Mutating a minibinder against a Rhizoctonia solani protein

The target was a cyanovirin-N domain-containing protein from Rhizoctonia solani.

Target sequence: MSFAESADPPTIQLADGHFLVAELQDSEGNWHQSSIDLNECIGNIDGKLTWGEKNFSESTKNIWLDTAHAPALVLLKGEGLKEGDEVYADEDSINLNEFLSNIEGRFEYTG

Starting binder sequence: QPSPEQLQRFSEALAGVMESLNNPKLPFDSEAFREAYRVLLEIKGVSAAEAEARARAQAERRAGMSRRQQLEAADEVLEMRREVRALQ

Predicted starting complex, target first:
């Protein structure tokens, strides 16, 4: 179950280019300001933002969070450096709802 | 004390502000900020005329700020959201 279904949508934001921050509701209805470091679960592989890798923000420029379709879609966007040719790829997009859950008011990577 | 219509209008306006703060390709949504701030003031009992005047001034000031300064306003937006949520 995606984190965004029990997040407060206006509170969903990106901090310092790699922390996902939101207020998440626990099973008792209480709100928790929570964050997860996306560098622990997302990397850049040859210009593509990739789950299960690390440190995407170290080789990605123009990082931002597209919340226009929250809570259904919460898209991390950026232009990752391609391997071997020192050229940045076109902007890539990865849906944070795919592998991030809300467990009692805290983010959890489920990948 | 806030009406359902006020809460909906506030939430929609605030979501628009946050979208414009999150997306570097969008200008700061000063109209959404004005609406969110105006509705908050009316919920707090400020007259409609005073709320509009104060909200317009605050929105114009934020629109004149640099992008970095506008991002610092995100904390204010989140506090506005928490304040209204406490009334629900």
């Amino acid at each position: 179950m995606s984190f965004a279904e029990s997040a407060d949508p206006p509170t969903i934001q990106l901090a310092d280019g790699h922390f996902l921050v939101a207020e998440l509701q626990d099973s008792e209805g209480n709100w928790h300001q929570s964050s997860i470091d996306l560098n622990e679960c997302i990397g850049n592989i040859d210009g593509k933002l990739t789950w299960g890798e690390k440190n995407f923000s170290e080789s990605t420029k123009n990082i931002w969070l597209d919340t226009a379709h929250a809570p259904a879609l919460v898209l991390l966007k950026g232009e990752g450096l391609k391997e071997g040719d020192e050229v940045y790829a076109d902007e890539d997009s990865i849906n944070l709802n795919e592998f991030l859950s809300n467990i009692e008011g805290r983010f959890e990577y489920t990948g | 004390q806030p009406s359902p219509e006020q809460l909906q209008r506030f939430s929609e306006a605030l979501a628009g502000v946050m979208e414009s703060l999150n997306n570097p390709k969008l200008p700061f949504d000063s109209e959404a900020f004005r609406e969110a701030y105006r509705v908050l003031l009316e919920i707090k009992g400020v007259s409609a005329a005073e709320a509009e005047a104060r909200a317009r001034a605050q929105a114009e000031r934020r629109a004149g700020m640099s992008r970095r300064q506008q991002l610092e306003a995100a904390d204010e937006v989140l506090e506005m959201r928490r304040e209204v949520r406490a009334l629900q």

All structures here were predicted, and every judgment about binding was computed from them rather than measured.

The first mutant carried A15M, in helix 1 of the binder, where alanine had made no steady contact with the target. The result was a predicted gain, and this became the working design. M15 lay against target P9 and P10, probably because its longer nonpolar chain could reach the proline rings. The gain came even though binder N22 lost a hydrogen bond to the backbone of target I12 and binder K25 left target W64.

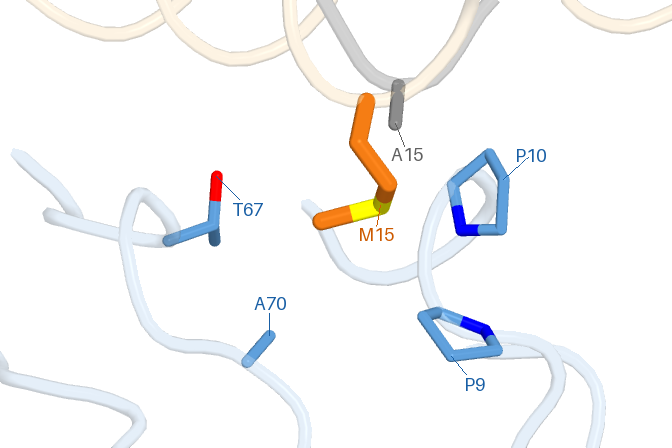
A15M beside target P9, P10, T67 and A70, with the old side chain in gray, the new one in orange and target residues in blue. Each close-up shows one of several predicted models, with close polar atoms joined by dashes; only those that persist from model to model count as bonds in the text.

N23I changed an asparagine in the loop after helix 1 that rested against target W64. The calculation strongly disfavored it, and it was dropped. The model could not place this binder with confidence. Isoleucine branches close to the backbone and may have been a poor fit for the shape of the loop.

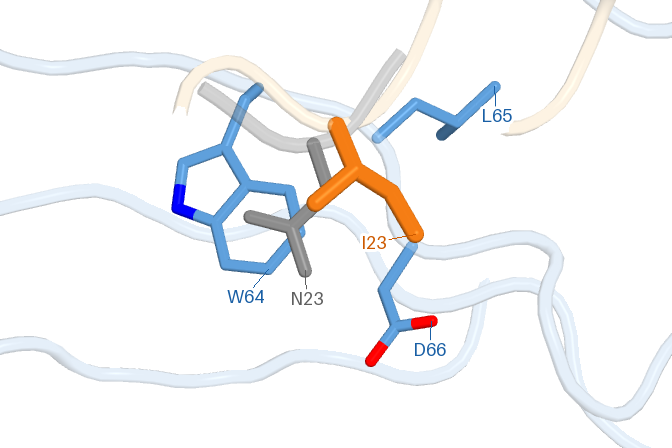
N23I with target W64, L65 and D66.

L78Q/R82F/R85M altered helix 4. Binder L78 had touched target T11, R82 had formed a salt bridge with target E23, and R85 had paired with target D8 and E23 while leaning on W31. A large predicted loss ruled this mutant out. Q78 kept T11 and hydrogen-bonded to the backbone of target P10, F82 touched E23, and M85 touched W31, while binder M18 left P10. The missing salt bridges were a plausible cause, though the mutations were not separated.

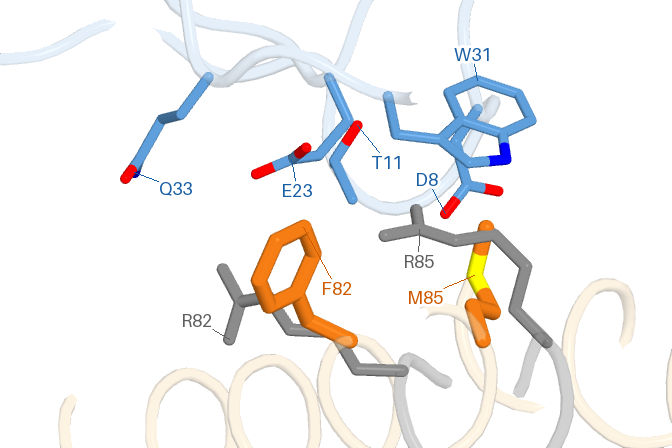
R85M and R82F with target D8, T11, E23, W31 and Q33.

N22Y put an aromatic ring in helix 1, replacing an asparagine that hydrogen-bonded to target T67. By the model, the mutant was far less likely to bind, and N22 stayed. Y22 lay against target Q13 and A15 in a shifted pose, and binder M15, M18 and E19 lost target P9, P10 and A68, respectively. The ring may have been too bulky for the original arrangement.

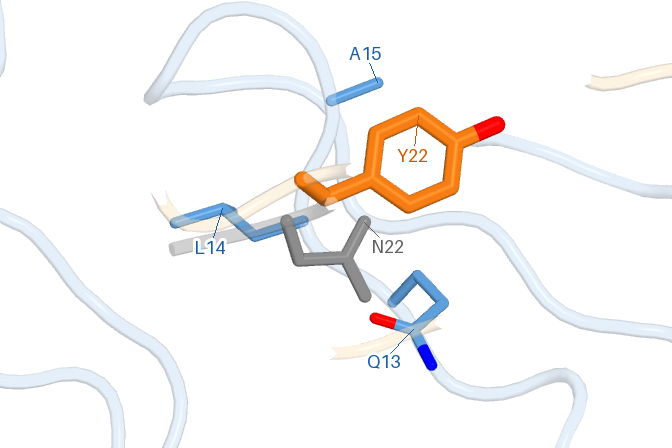
N22Y with target Q13, L14 and A15, the old binder laid onto the new pose.

M15W enlarged the binder methionine that covered target P9 and P10. It was predicted to weaken binding, so methionine remained. W15 still met the prolines and also reached target A70, so the contacts alone did not explain the loss. Since methionine did better than both alanine and tryptophan, this spot may suit a flexible side chain of intermediate size.

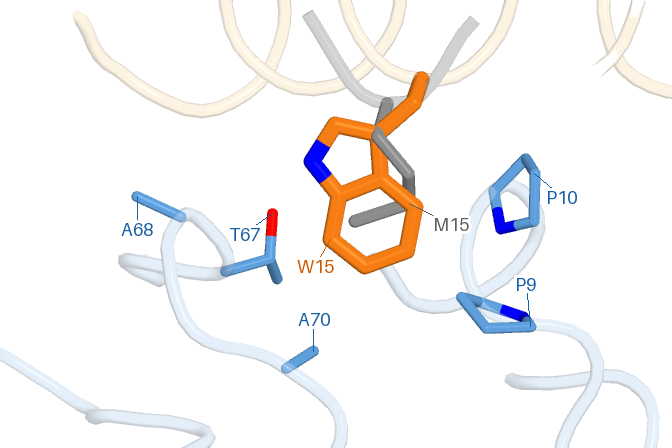
M15W with target P9, P10, T67, A68 and A70.

N23V placed a small branched residue at the binder loop position that touched target W64. The predicted loss was large, and the mutation was discarded. V23 still touched W64 and binder R81 gained target T11, but binder K25 lost its salt bridge to target E91. Simply touching W64 was apparently not enough to stand in for asparagine.

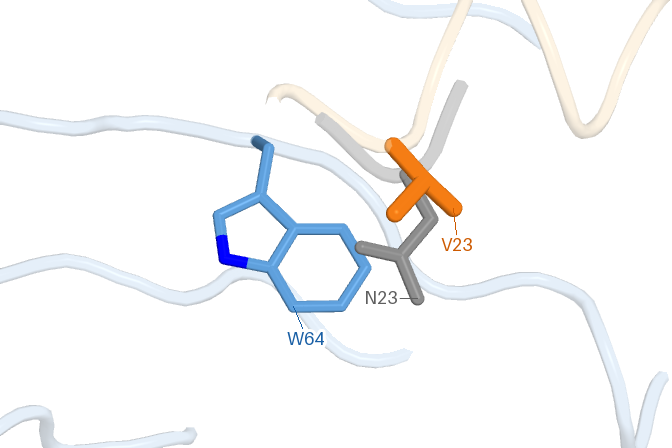
N23V beside target W64.

L14P/L78Q/R81G spanned helices 1 and 4. Binder L14 had touched target P10, L78 had touched target T11, and R81 had lain against P10 while forming a salt bridge with target D8. This combination was heavily disfavored by the calculation and set aside. No reliable pose emerged. Proline and glycine both tend to destabilize helices, so the fold may have suffered along with the contacts.

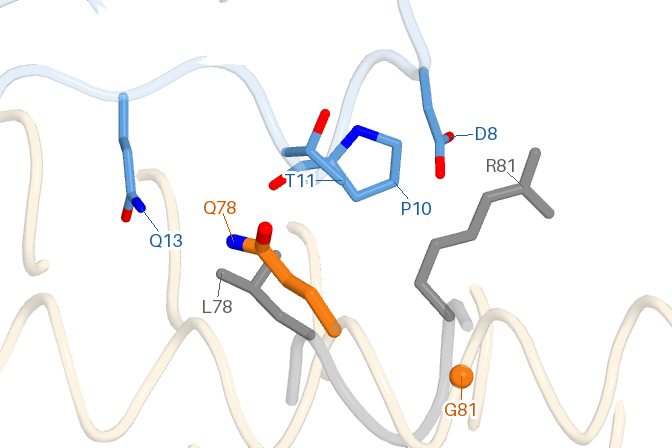
L78Q and R81G with target D8, P10, T11 and Q13.

L14F/M18I/E19R reworked helix 1, where L14 touched target P10, M18 touched target P10 and Q13, and E19 touched target A68. The model made this mutant less likely to bind, and it was not kept. F14 and I18 stayed on P10 and R19 on A68. I18 did not reach Q13, which instead hydrogen-bonded to binder N22. A poorer fit around P10 or the reversed charge could each have contributed.

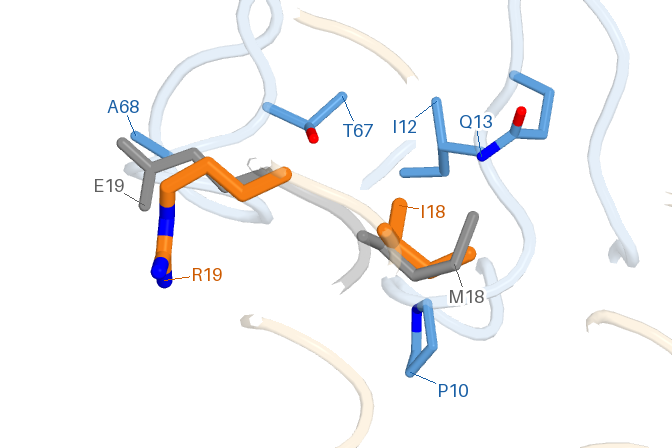
M18I and E19R with target P10, I12, Q13, T67 and A68.

S11Y replaced a helix 1 serine that had no lasting contact with the target. It was predicted to strengthen binding greatly and joined A15M in the working design. Y11 settled against target P9 and P10, one helical turn from binder M15. Aromatic rings pack well against proline, and tyrosine probably covered surface that serine was too short to reach.

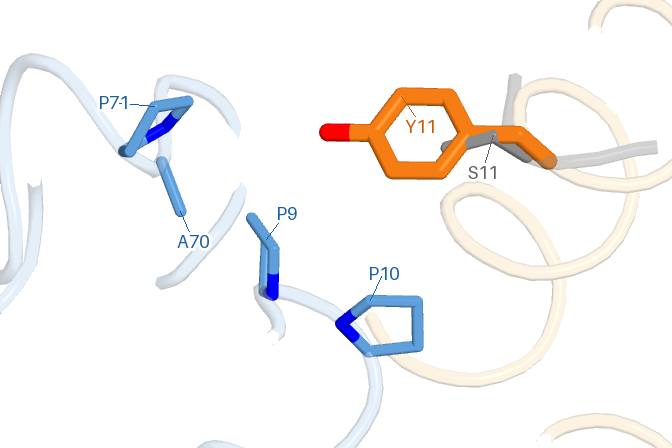
S11Y with target P9, P10, A70 and P71.

Y11M/P24L/R85H changed that tyrosine on target P9 and P10, the loop proline on target W64, and the helix 4 arginine that engaged target D8, E23 and W31. A large predicted loss followed, leaving the working design as it was. The binder's placement was too uncertain to read contacts from. Separate parts of the interface had changed at once, so no single mutation could be blamed.

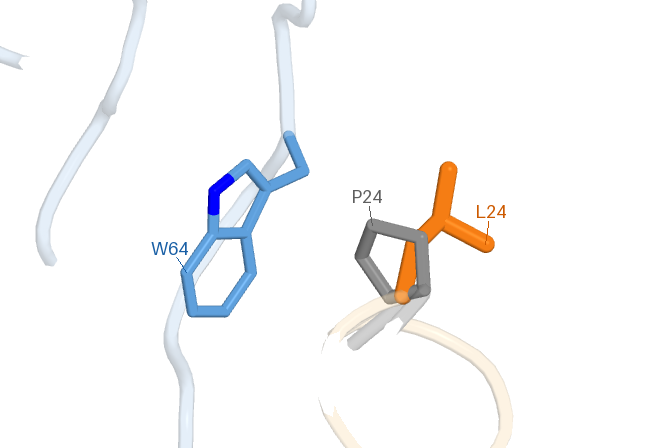
P24L beside target W64, the mutant laid onto the earlier design's pose.

N23I was tried again, now with Y11 present, replacing the loop asparagine beside target W64. The calculation disfavored it strongly here too, and it was rejected. This time I23 could be seen against W64, while binder K25 lost its salt bridge to target E91 and binder R81 left target P10. The extra packing from Y11 evidently did not make isoleucine tolerable.

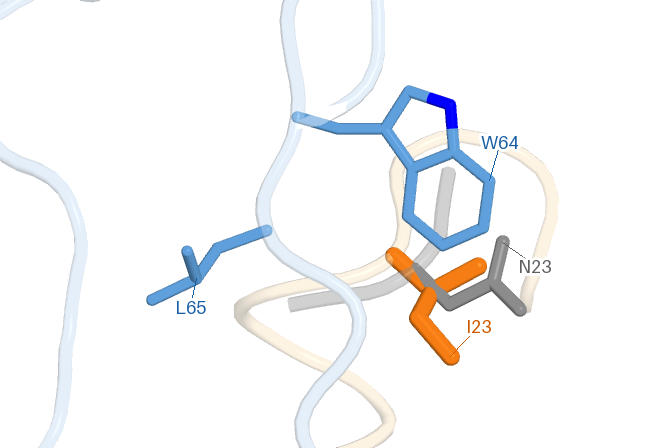
N23I with target W64 and L65.

N23L exchanged the same asparagine on target W64 for leucine, which is similar in shape but nonpolar. Binding was predicted to weaken sharply, and N23 stayed. L23 kept W64, but binder M18, N22 and K25 lost their links to target Q13, T67 and E91, respectively. Leucine does not branch next to the backbone, so such branching could not explain all the losses here. More likely, the loop depended on asparagine's polar amide or its backbone preferences.

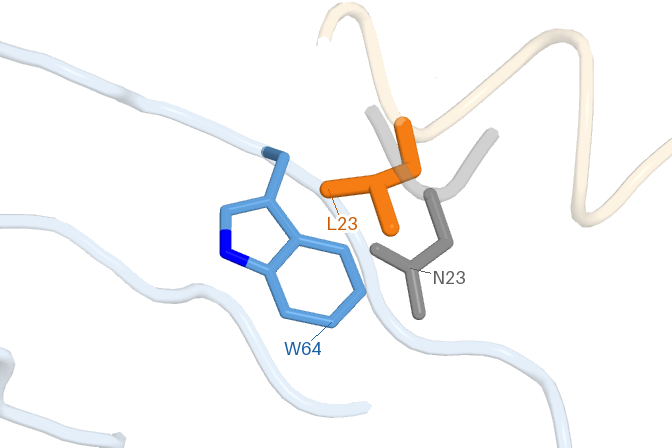
N23L beside target W64.

K25N removed the charge from the binder loop lysine that paired with target E91. Predicted binding was about the same, and the working design kept K25. N25 only grazed target W64, while binder N22 regained its hydrogen bond to the backbone of target I12. The salt bridge seemed dispensable or easily offset, so its loss was unlikely to account by itself for the N23 results.

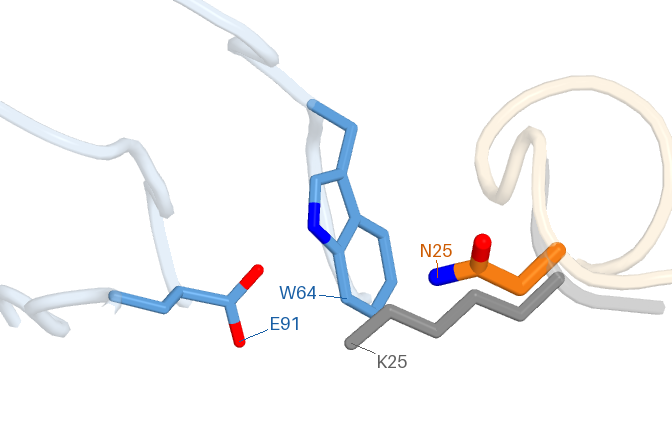
K25N with target W64 and E91.

R82M substituted a neutral chain for the helix 4 arginine that lay against target E23 and formed a salt bridge with it. This gave a predicted loss and was not carried forward. M82 found no steady partner and binder R81 left target P10, although binder N22 bonded to the backbone of target I12. The acidic E23 probably favored a positive charge opposite it.

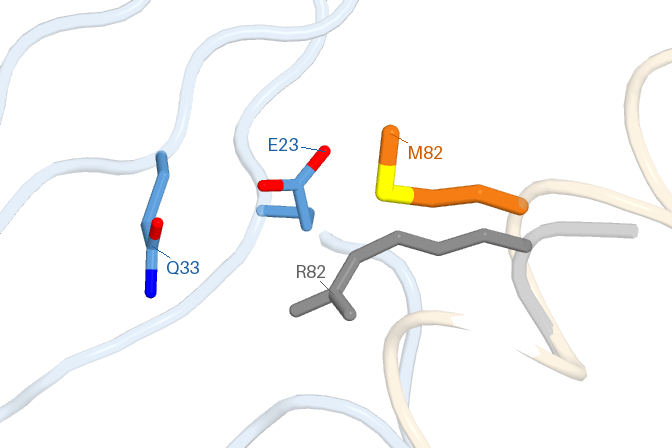
R82M with target E23 and Q33.

R81N shortened the neighboring arginine, which touched target D8 and P10 and paired with the charge of D8. The calculation showed little difference, and R81 was retained. N81 hydrogen-bonded to D8 and stayed on P10, suggesting that a neutral polar group could serve here. Binder L78 also reached P10, while binder Y11 lost target P9 and P10. The contacts did not make clear why that loss cost so little.

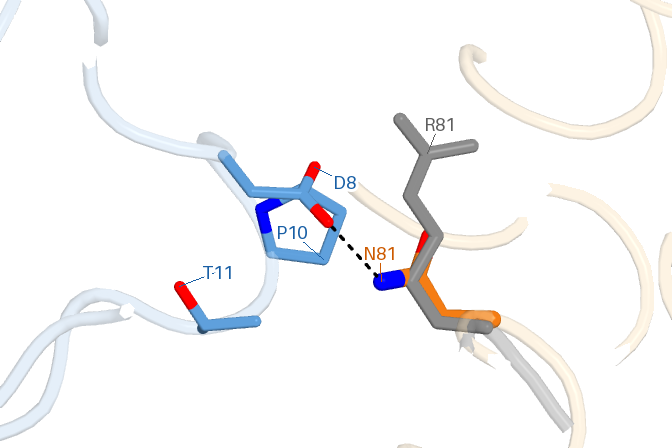
R81N with target D8, P10 and T11.

E19N/M65L/A74Q changed scattered binder positions. E19 in helix 1 had touched target A68, M65 in a loop had no regular target contact, and A74 in helix 4 had only brushed target Q13. The mutant was favored by the calculation and became the working design. N19 kept A68 and hydrogen-bonded to target T67, Q74 hydrogen-bonded to Q13 as binder M18 left it, and L65 still had no steady partner. The new hydrogen bonds were a likely source of the gain, but no mutation was tested alone.

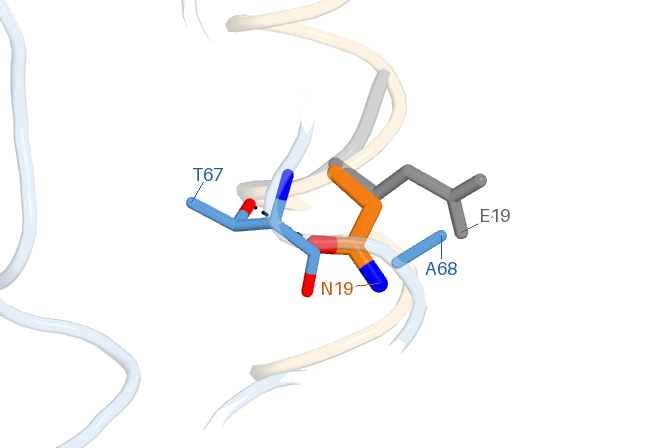
E19N with target T67 and A68.

R81K kept the positive charge of the binder arginine that touched target P10 and formed a salt bridge with target D8. By the model, it was much less likely to bind, and arginine stayed. K81 preserved the salt bridge but no longer touched P10. Arginine and asparagine had both reached P10, so that contact, or their flat hydrogen-bonding end groups, may have mattered more than charge.

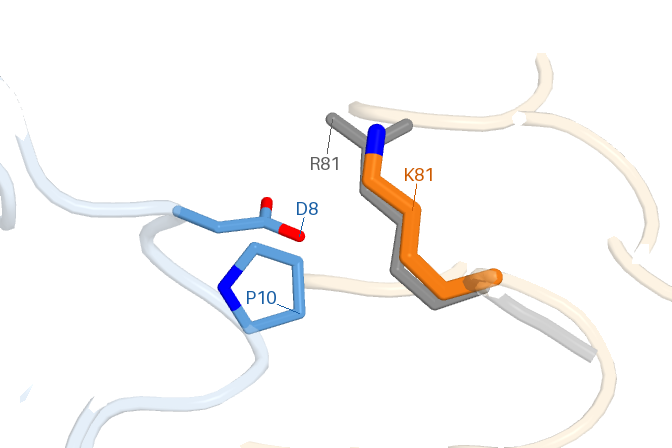
R81K with target D8 and P10.

The best design overall carried S11Y/A15M/E19N/M65L/A74Q. It showed a large predicted gain over the starting binder, and its interface was modelled with confidence.

Final binder sequence: QPSPEQLQRFYEALMGVMNSLNNPKLPFDSEAFREAYRVLLEIKGVSAAEAEARARAQAERRAGLSRRQQLEAQDEVLEMRREVRALQ

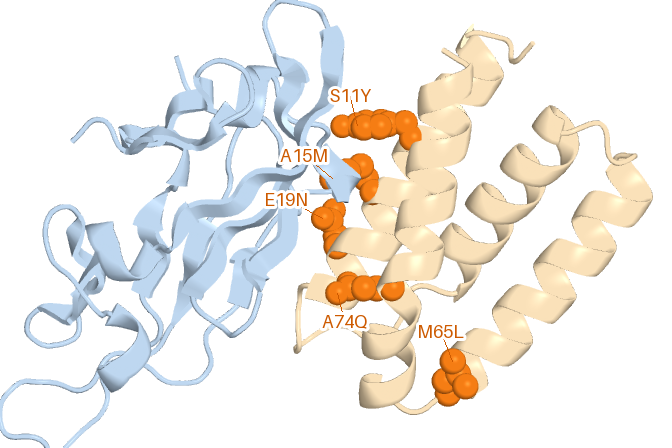
The whole final complex, with the target in pale blue, the binder in pale orange and the side chains that differ from the start as orange spheres.

Taken together, the predictions favored a binder that covered target P9 and P10 with aromatic and nonpolar side chains from helix 1. Tyrosine at binder position 11 gave the largest predicted gain, and methionine suited position 15 better than alanine or tryptophan, with L14 and M18 completing the patch around P10. Nearby, the favored design used amides for hydrogen bonds, from binder N19 and N22 to target T67 and from binder Q74 to target Q13, although N19 and Q74 were only assessed together with L65.

In the binder loop, the predictions favored asparagine at position 23, which sat with P24 against target W64, while K25 could give way to asparagine. On helix 4, where L78 touched target T11, they favored arginines at 82 and 85 facing the acidic patch of target D8 and E23, though R85 was never changed alone. Position 81 accepted arginine or asparagine, each reaching both target D8 and P10. The changes to avoid, by the model, were aliphatic residues at 23, a bulky ring at 22, lysine at 81, loss of the positive charges opposite target E23, and probably proline or glycine within the contacting helices.